# Shaping a minibinder to the helical surface of TraM

A surface that mixes hydrocarbon with polar groups poses an awkward chemical problem. A binder can gain by shielding oily side chains from water, but every amide or charge it covers along with them needs a new partner. This site on TraM, a relaxosome protein from Enterobacteriaceae, was such a surface, with leucines, valines and methionines interspersed among asparagines and lysines.

TraM sequence: MPKIQVYVNNAALDKINDIVEEKRQGGASMQDASISSTASMLIELGIRVYCIQLERGQGGFNQAEFNRTMLEYMVKTNSISNELLKLAVKGNLSQEELTHMKLRIRDHAATELERFYPQVQDDEA

Starting minibinder, 75 residues: DGFYRRMSPGQQRLYREAERLVELPPTEAVLDAILDLFDEMARSSRSPQQAAAVYIGAGVVKARFLDRLEAARAQ

Here is the predicted structure of the unmutated complex.
Amino acid sequence: MPKIQVYVNNAALDKINDIVEEKRQGGASMQDASISSTASMLIELGIRVYCIQLERGQGGFNQAEFNRTMLEYMVKTNSISNELLKLAVKGNLSQEELTHMKLRIRDHAATELERFYPQVQDDEA
Amino acid sequence: DGFYRRMSPGQQRLYREAERLVELPPTEAVLDAILDLFDEMARSSRSPQQAAAVYIGAGVVKARFLDRLEAARAQ
């Protein structure tokens, strides 16, 4: 069990003592309601809060907002592609034109996916 | 896990119908029927995960429709 030494100001120590006393009045054992155990728990909580705040509010990445934006543009791109595909069916694009379009789409998608998800071939796949 | 498994049973039934339709000659009427099925699937989505699965499925079926259109124009 590693130990570290830290300087805390009087206000922080007072709050730690308040929490310890609150736990003891709630029936916690002397081991579970010590300054050391309480400080350790608060450090772990602070680390978690700090990491969450870096993700969300102060230049950090917000996964939930990213997922929402992805869905928004999946919807919009779907609508655009529906309208364009209707025009392609009505139009007289040649087989050669459709082949060129299809191959460009396939090749672009494969290139983008390989940049981020390189394939490892195995028999399970 | 596949997008299909994220769909509800009702959405899955509609998706299987869209898969059958894409095998028909790629006419305007067939495309409209396919797109109507995906509109119904989208409207029945009860979560963002279901909605996303529907839009992924729509992309899959439309890419296959494009393949069918290419093949039909070669005839």
């Amino acid at each position: 069990m590693p130990k570290i030494q830290v300087y805390v100001n009087n206000a922080a120590l007072d709050k730690i003592n308040d929490i310890v006393e609150e736990k003891r009045q709630g029936g916690a054992s002397m081991q579970d309601a010590s300054i050391s155990s309480t400080a350790s728990m608060l450090i772990e909580l602070g680390i978690r809060v700090y990491c969450i705040q870096l993700e969300r509010g102060q230049g950090g990445f917000n996964q939930a907002e990213f997922n929402r934006t992805m869905l928004e543009y999946m919807v919009k791109t779907n609508s655009i592609s529906n309208e364009l595909l209707k025009l392609a069916v009505k139009g007289n694009l040649s087989q050669e034109e459709l082949t060129h379009m299809k191959l460009r789409i396939r090749d672009h998608a494969a290139t983008e996916l390989e940049r981020f998800y390189p394939q490892v071939q195995d028999d399970e796949a | 896990d596949g997008f299909y498994r994220r769909m509800s049973p009702g959405q899955q039934r509609l998706y299987r119908e869209a898969e059958r339709l894409v095998e028909l000659p790629p006419t305007e009427a067939v495309l409209d029927a396919i797109l109507d099925l995906f509109d119904e699937m989208a409207r029945s989505s009860r979560s963002p995960q279901q909605a996303a699965a529907v839009y992924i499925g729509a992309g899959v079926v439309k890419a296959r429709f494009l393949d069918r259109l290419e093949a039909a124009r070669a005839q």

All structures and binding effects here were computed, and only experiments could confirm them. Each round made substitutions in the template, the best design up to that point. Target residues are labelled TraM throughout, and all others belong to the binder.

## The middle of the site and its edge

Round 1 combined K62R and F65W in helix 4 and was predicted to be strongly deleterious. K62 had hydrogen-bonded to TraM N78, S81 and N82, while F65 had rested against TraM L85 and V89. The variant could not be placed reliably on the target. Both replacements were bulkier, so crowding was plausible, although either could have been responsible.

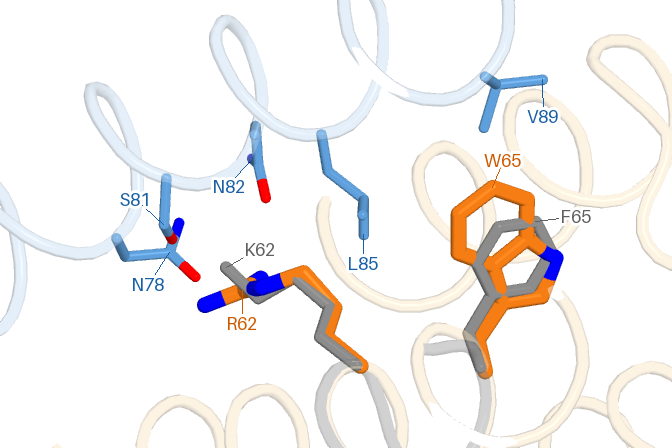
K62R and F65W overlaid on the template's pose near TraM N78, S81, N82, L85 and V89, with old side chains gray, new ones orange and target residues blue. Each close-up shows one of several predicted models, with close polar atoms joined by dashes; the text counts only contacts that most of the models share.

Round 2 paired L35N with K62Y, and the prediction was severely deleterious. Again no dependable binding mode emerged. L35, in helix 3, had lain against TraM N82 and K86, and asparagine offered less hydrocarbon there. Tyrosine, like arginine, may have been a poor substitute for lysine's compact ammonium group, which can donate hydrogen bonds in several directions.

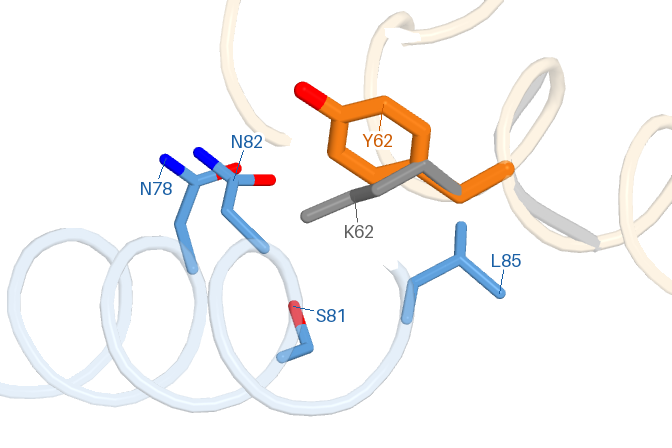
K62Y overlaid on the template's pose beside TraM N78, S81, N82 and L85.

In round 3, T27Y, E28V and A74Y were together predicted to be deleterious. Loop residue 27 still only grazed TraM V89, and residue 74 still met TraM Q95, so the tyrosines found no new partners. V28 added TraM V89 to its contact with TraM K90. Elsewhere, R73 lost a hydrogen bond to the backbone of TraM G91, which may have contributed.

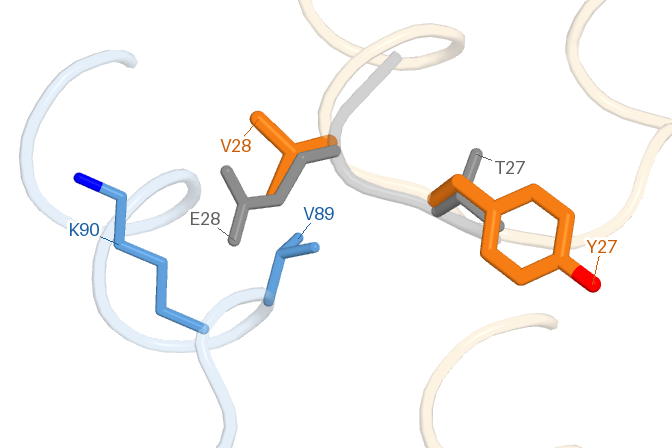
E28V and T27Y near TraM V89 and K90.

## Around TraM L85 and K102

Round 4 tested L66F alone, a substitution predicted to be beneficial. Leucine at this helix 4 position had touched TraM M101 and K102. Phenylalanine kept both and also reached TraM L85 and L98, while L69 gained contact with TraM A88. The broader ring probably filled the space between these side chains more completely, outweighing the loss of D67's salt bridge to TraM K102. This variant became the template.

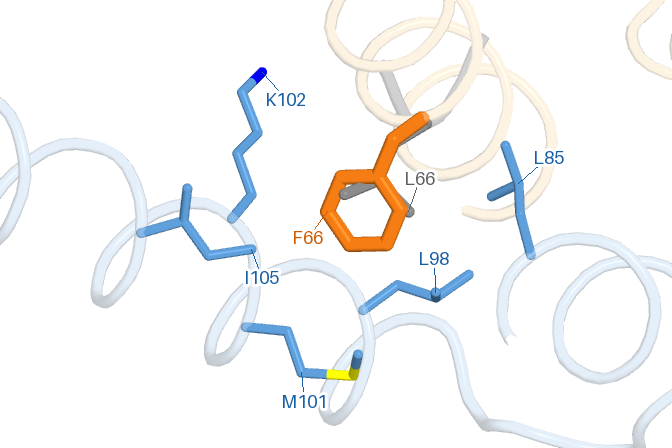
L66F among TraM L85, L98, M101, K102 and I105.

L31I and F65R followed in round 5, with a strongly deleterious predicted effect. L31 had covered TraM L85 and K86, and F65 had covered TraM L85 and V89, but the variant's position was uncertain. Arginine may have brought an unpaired charge onto this nonpolar patch, or isoleucine's branching may have altered the fit.

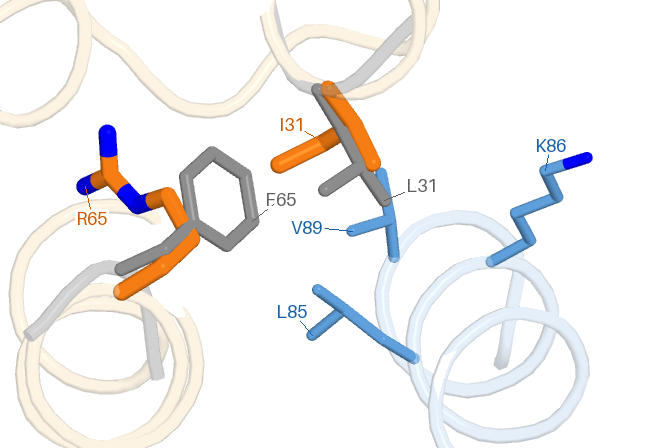
L31I and F65R near TraM L85, K86 and V89.

Round 6 introduced P26D and D67M and was predicted to be neutral. Loop residue 26 remained at the fringe of TraM V89. D67 had leaned on TraM K102, whereas methionine also reached TraM I105, and new hydrogen bonds formed from the binder's backbone. However, E70 lost its contacts with TraM L98 and T99. Gains and losses apparently cancelled, and the template was retained.

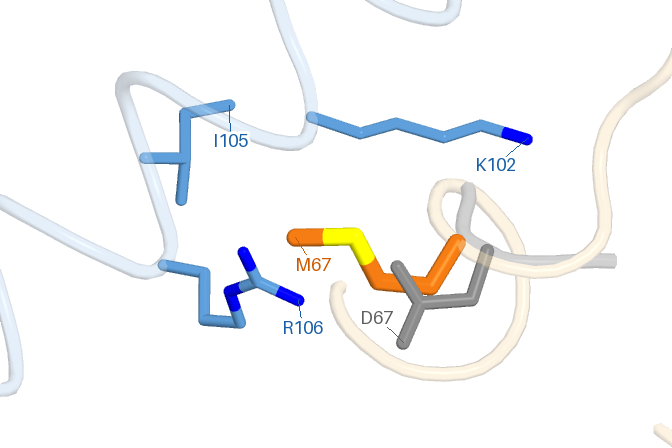
D67M beside TraM K102, I105 and R106.

On its own in round 7, L31E was predicted to be highly deleterious. Leucine's contacts with TraM L85 and K86 gave way to no reliable arrangement at all. Glutamate might have paired with that lysine, but the cost of removing water from a carboxylate beside TraM L85 was probably greater.

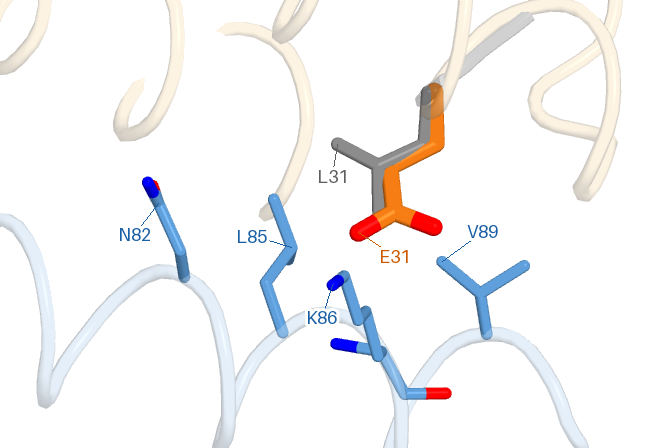
L31E near TraM N82, L85, K86 and V89.

## The flanking helices and the TraM loop

For round 8, the substitutions were A52L and L69E, and the predicted result was strongly deleterious. Residue 52, in helix 4, shifted from TraM M74 to TraM L71. L69 had nestled against TraM A88, V89 and L98. Glutamate lost the alanine contact and hydrogen-bonded to the backbone of TraM V89, while R73 lost its own bond to that backbone. A charge in such nonpolar surroundings was the likelier culprit.

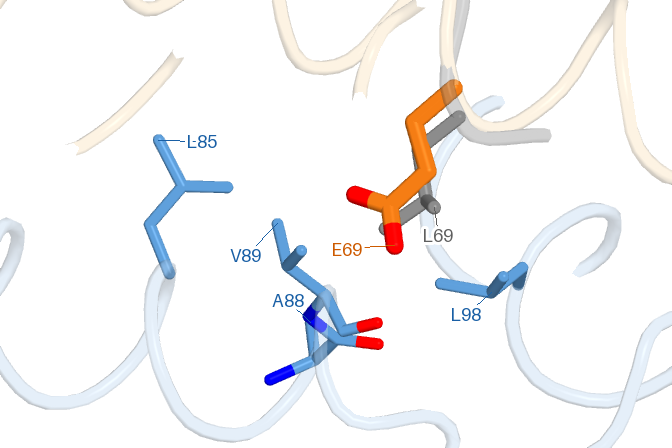
L69E among TraM L85, A88, V89 and L98.

Round 9 made E28D and L35H in helix 3, a pair predicted to be markedly deleterious. The shorter aspartate drew back from TraM V89 and K90. Histidine gained a hydrogen bond to TraM N82 and touched TraM K86, but A52 lost TraM M74 and F66 lost TraM L85. The new polar bond seemingly could not compensate for looser packing across the interface.

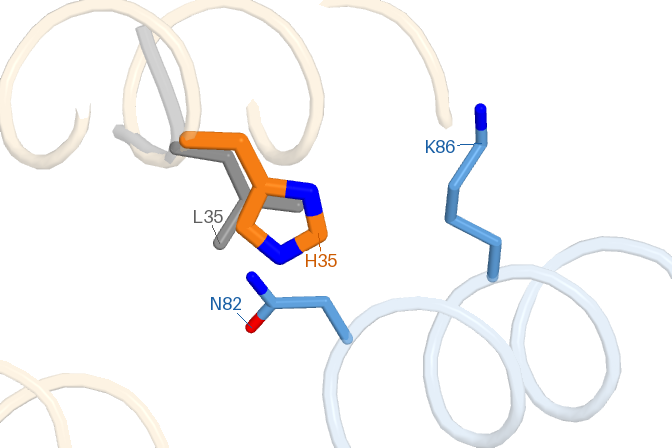
L35H beside TraM N82 and K86.

D67E and R73W, tried in round 10, were also predicted to be strongly deleterious. E67 traded contact with TraM K102 for a salt bridge to TraM R106. R73, near the end of helix 4, had hydrogen-bonded to the backbone of TraM A88, V89 and L93, where a target helix turns into a loop. Tryptophan still lay against TraM Q95 and L98 but made none of those bonds. Arginine can serve several exposed carbonyls at once, so its removal probably dominated.

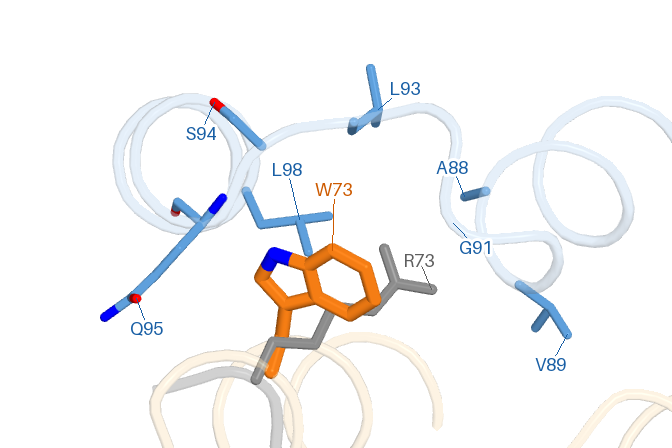
R73W near TraM A88, V89, G91, L93, S94, Q95 and L98.

## Across the binding face

Round 11 brought together L31Y, Y55I and E70I, with a beneficial predicted effect. Y31 preserved the packing on TraM L85 and K86 and added a hydrogen bond to the backbone of TraM N82. In helix 4, I55 kept tyrosine's contacts with TraM M74, V75 and N78. I70 gave up glutamate's hydrogen bond to TraM T99 and salt bridge to TraM K102, but lay against TraM Q95, L98 and K102, with a backbone hydrogen bond to the glutamine. E28 and D32 also formed salt bridges with TraM K86.

Tyrosine's combination of ring and hydroxyl plausibly suited its mixed surroundings, though no single substitution could be credited. All three entered the template.

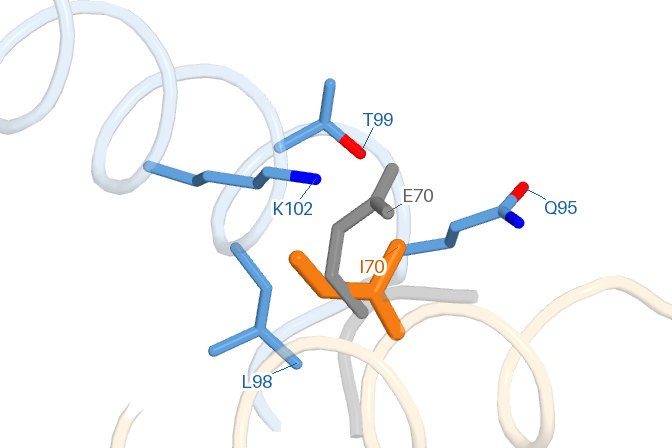
E70I beside TraM Q95, L98, T99 and K102.

In round 12, F65V with R68A was predicted to be beneficial, and both were carried forward. F65 had by then retained only TraM V89, whereas valine touched TraM L85. F66 regained contact with TraM M101, and E28 lost its salt bridge. Residue 68 had no lasting target contact in either form. A smaller residue 65 may have let its neighbors settle, or alanine may have stabilized helix 4.

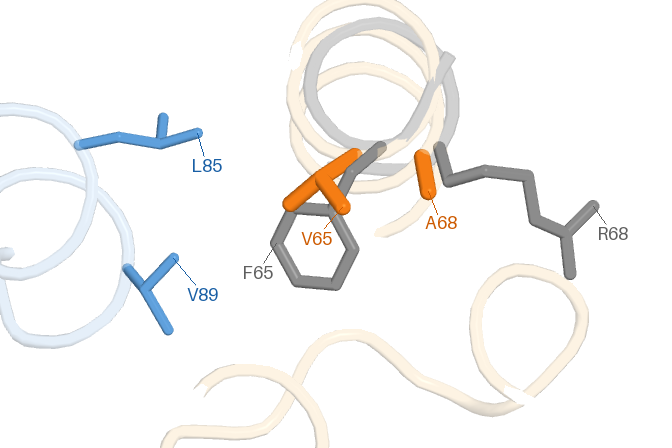
F65V and R68A, with TraM L85 and V89.

## The patch at TraM L71 and M74

Round 13 tried A52L alone, and the prediction was neutral. Alanine had touched TraM M74, and leucine added TraM L71, but the extra contact did not earn it a place in the template. This tolerance, albeit in a newer template, supported the suspicion that L69E had caused the loss in round 8.

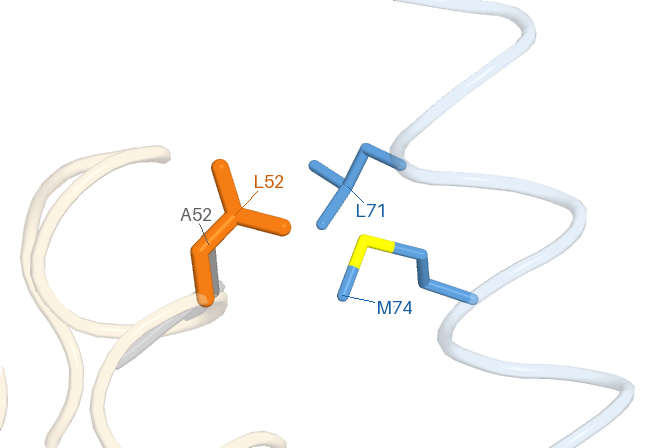
A52L beside TraM L71 and M74.

F3H, A51R and A52L made up round 14, which was likewise predicted to be neutral. Residue 3, in helix 1, stayed clear of the target. R51 rested on TraM L71, which alanine had only brushed, and L52 again spanned TraM L71 and M74. This end of the site seemed to accept bulk without rewarding it, and the template stood.

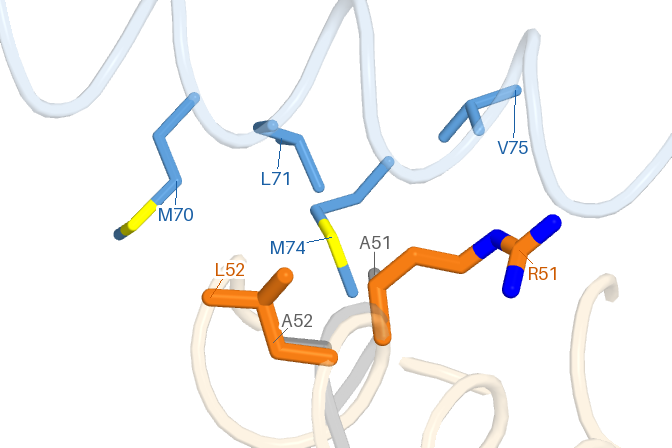
A52L and A51R near TraM M70, L71, M74 and V75.

Round 15 combined E28R, I55V and A63K, giving a strongly deleterious prediction. V55 kept isoleucine's three partners, and residue 63 made no persistent target contact before or after. E28 had lain on TraM K90, but arginine placed a positive charge near TraM K86, and D32's salt bridge to that lysine disappeared. Repulsion was a reasonable explanation, though it was not tested separately.

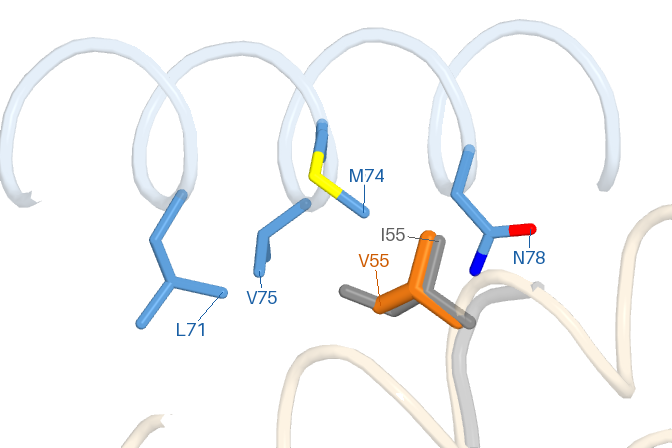
I55V beside TraM L71, M74, V75 and N78.

## The central patch and the binder's outer surface

Y31K, V65I and L69F were predicted to be severely deleterious in round 16. The original residues had together covered TraM L85, K86, A88, V89 and L98, and the variant had no trustworthy binding mode. Lysine may have repelled TraM K86 and disrupted the packing, while the two larger hydrophobic residues may have overfilled the interface.

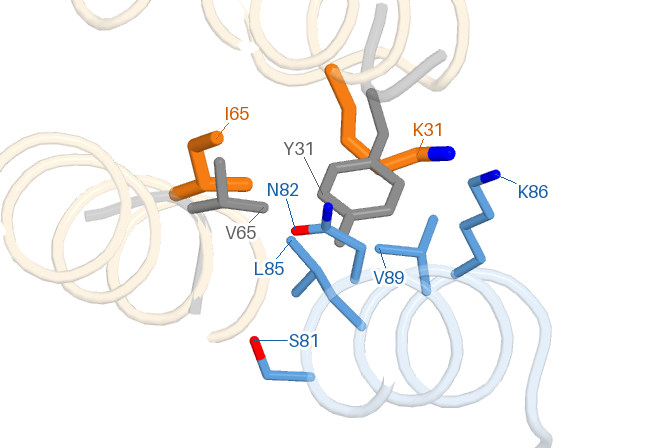
Y31K and V65I near TraM S81, N82, L85, K86 and V89.

Round 17 paired F3H with E40R, in helix 3, and was predicted to be neutral. Neither position engaged the target steadily before or after, and only E28 gained a contact, with TraM K86. The template was unchanged.

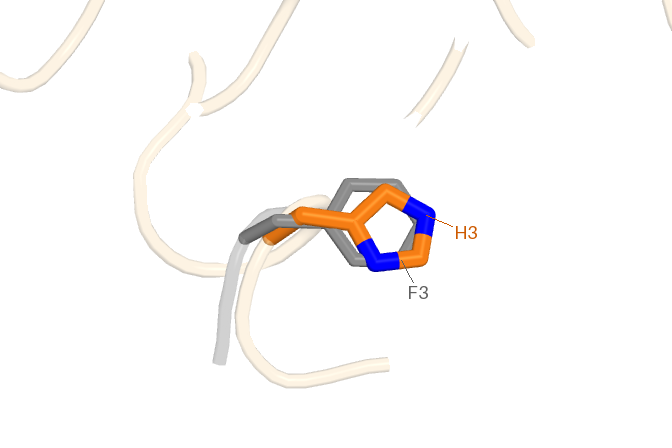
F3H, with no TraM residue close enough to be drawn.

## What TraM asks of a binder

The best design came from round 12 and carried L31Y, Y55I, F65V, F66 in place of leucine, R68A and E70I. It was predicted to bind far better than the start, through a confidently modelled interface.

Final sequence: DGFYRRMSPGQQRLYREAERLVELPPTEAVYDAILDLFDEMARSSRSPQQAAAVIIGAGVVKARVFDALIAARAQ

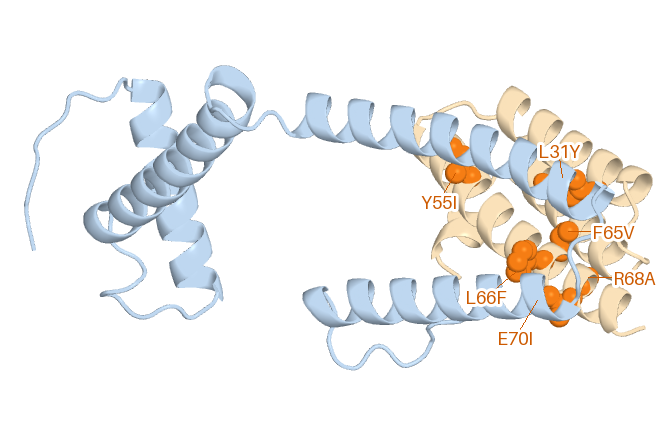
The final complex, with TraM pale blue, the binder pale orange and side chains that differ from the start as orange spheres.

The predictions favored a closely fitted hydrophobic core over TraM L85, V89, L98 and M101. Phenylalanine at 66 had the clearest individual support, alongside leucine at 69. Tyrosine at 31, valine at 65 and isoleucines at 55 and 70 were favored as parts of combinations.

Around that core, the models favored keeping K62 for the polar cluster at TraM N78, S81 and N82, R73 for the backbone carbonyls at the loop, and L35 against TraM N82. Every variant replacing one of these fared poorly, although each carried another substitution. Acidic D32 and D67 complemented TraM K86 and K102, though residue 67 appeared replaceable.

The predictions argued against charged residues at 31, 65 or 69, positive charge near TraM K86, and bulky replacements for K62. Added bulk at 51 and 52, or changes away from the interface at 3 and 40, offered no expected gain.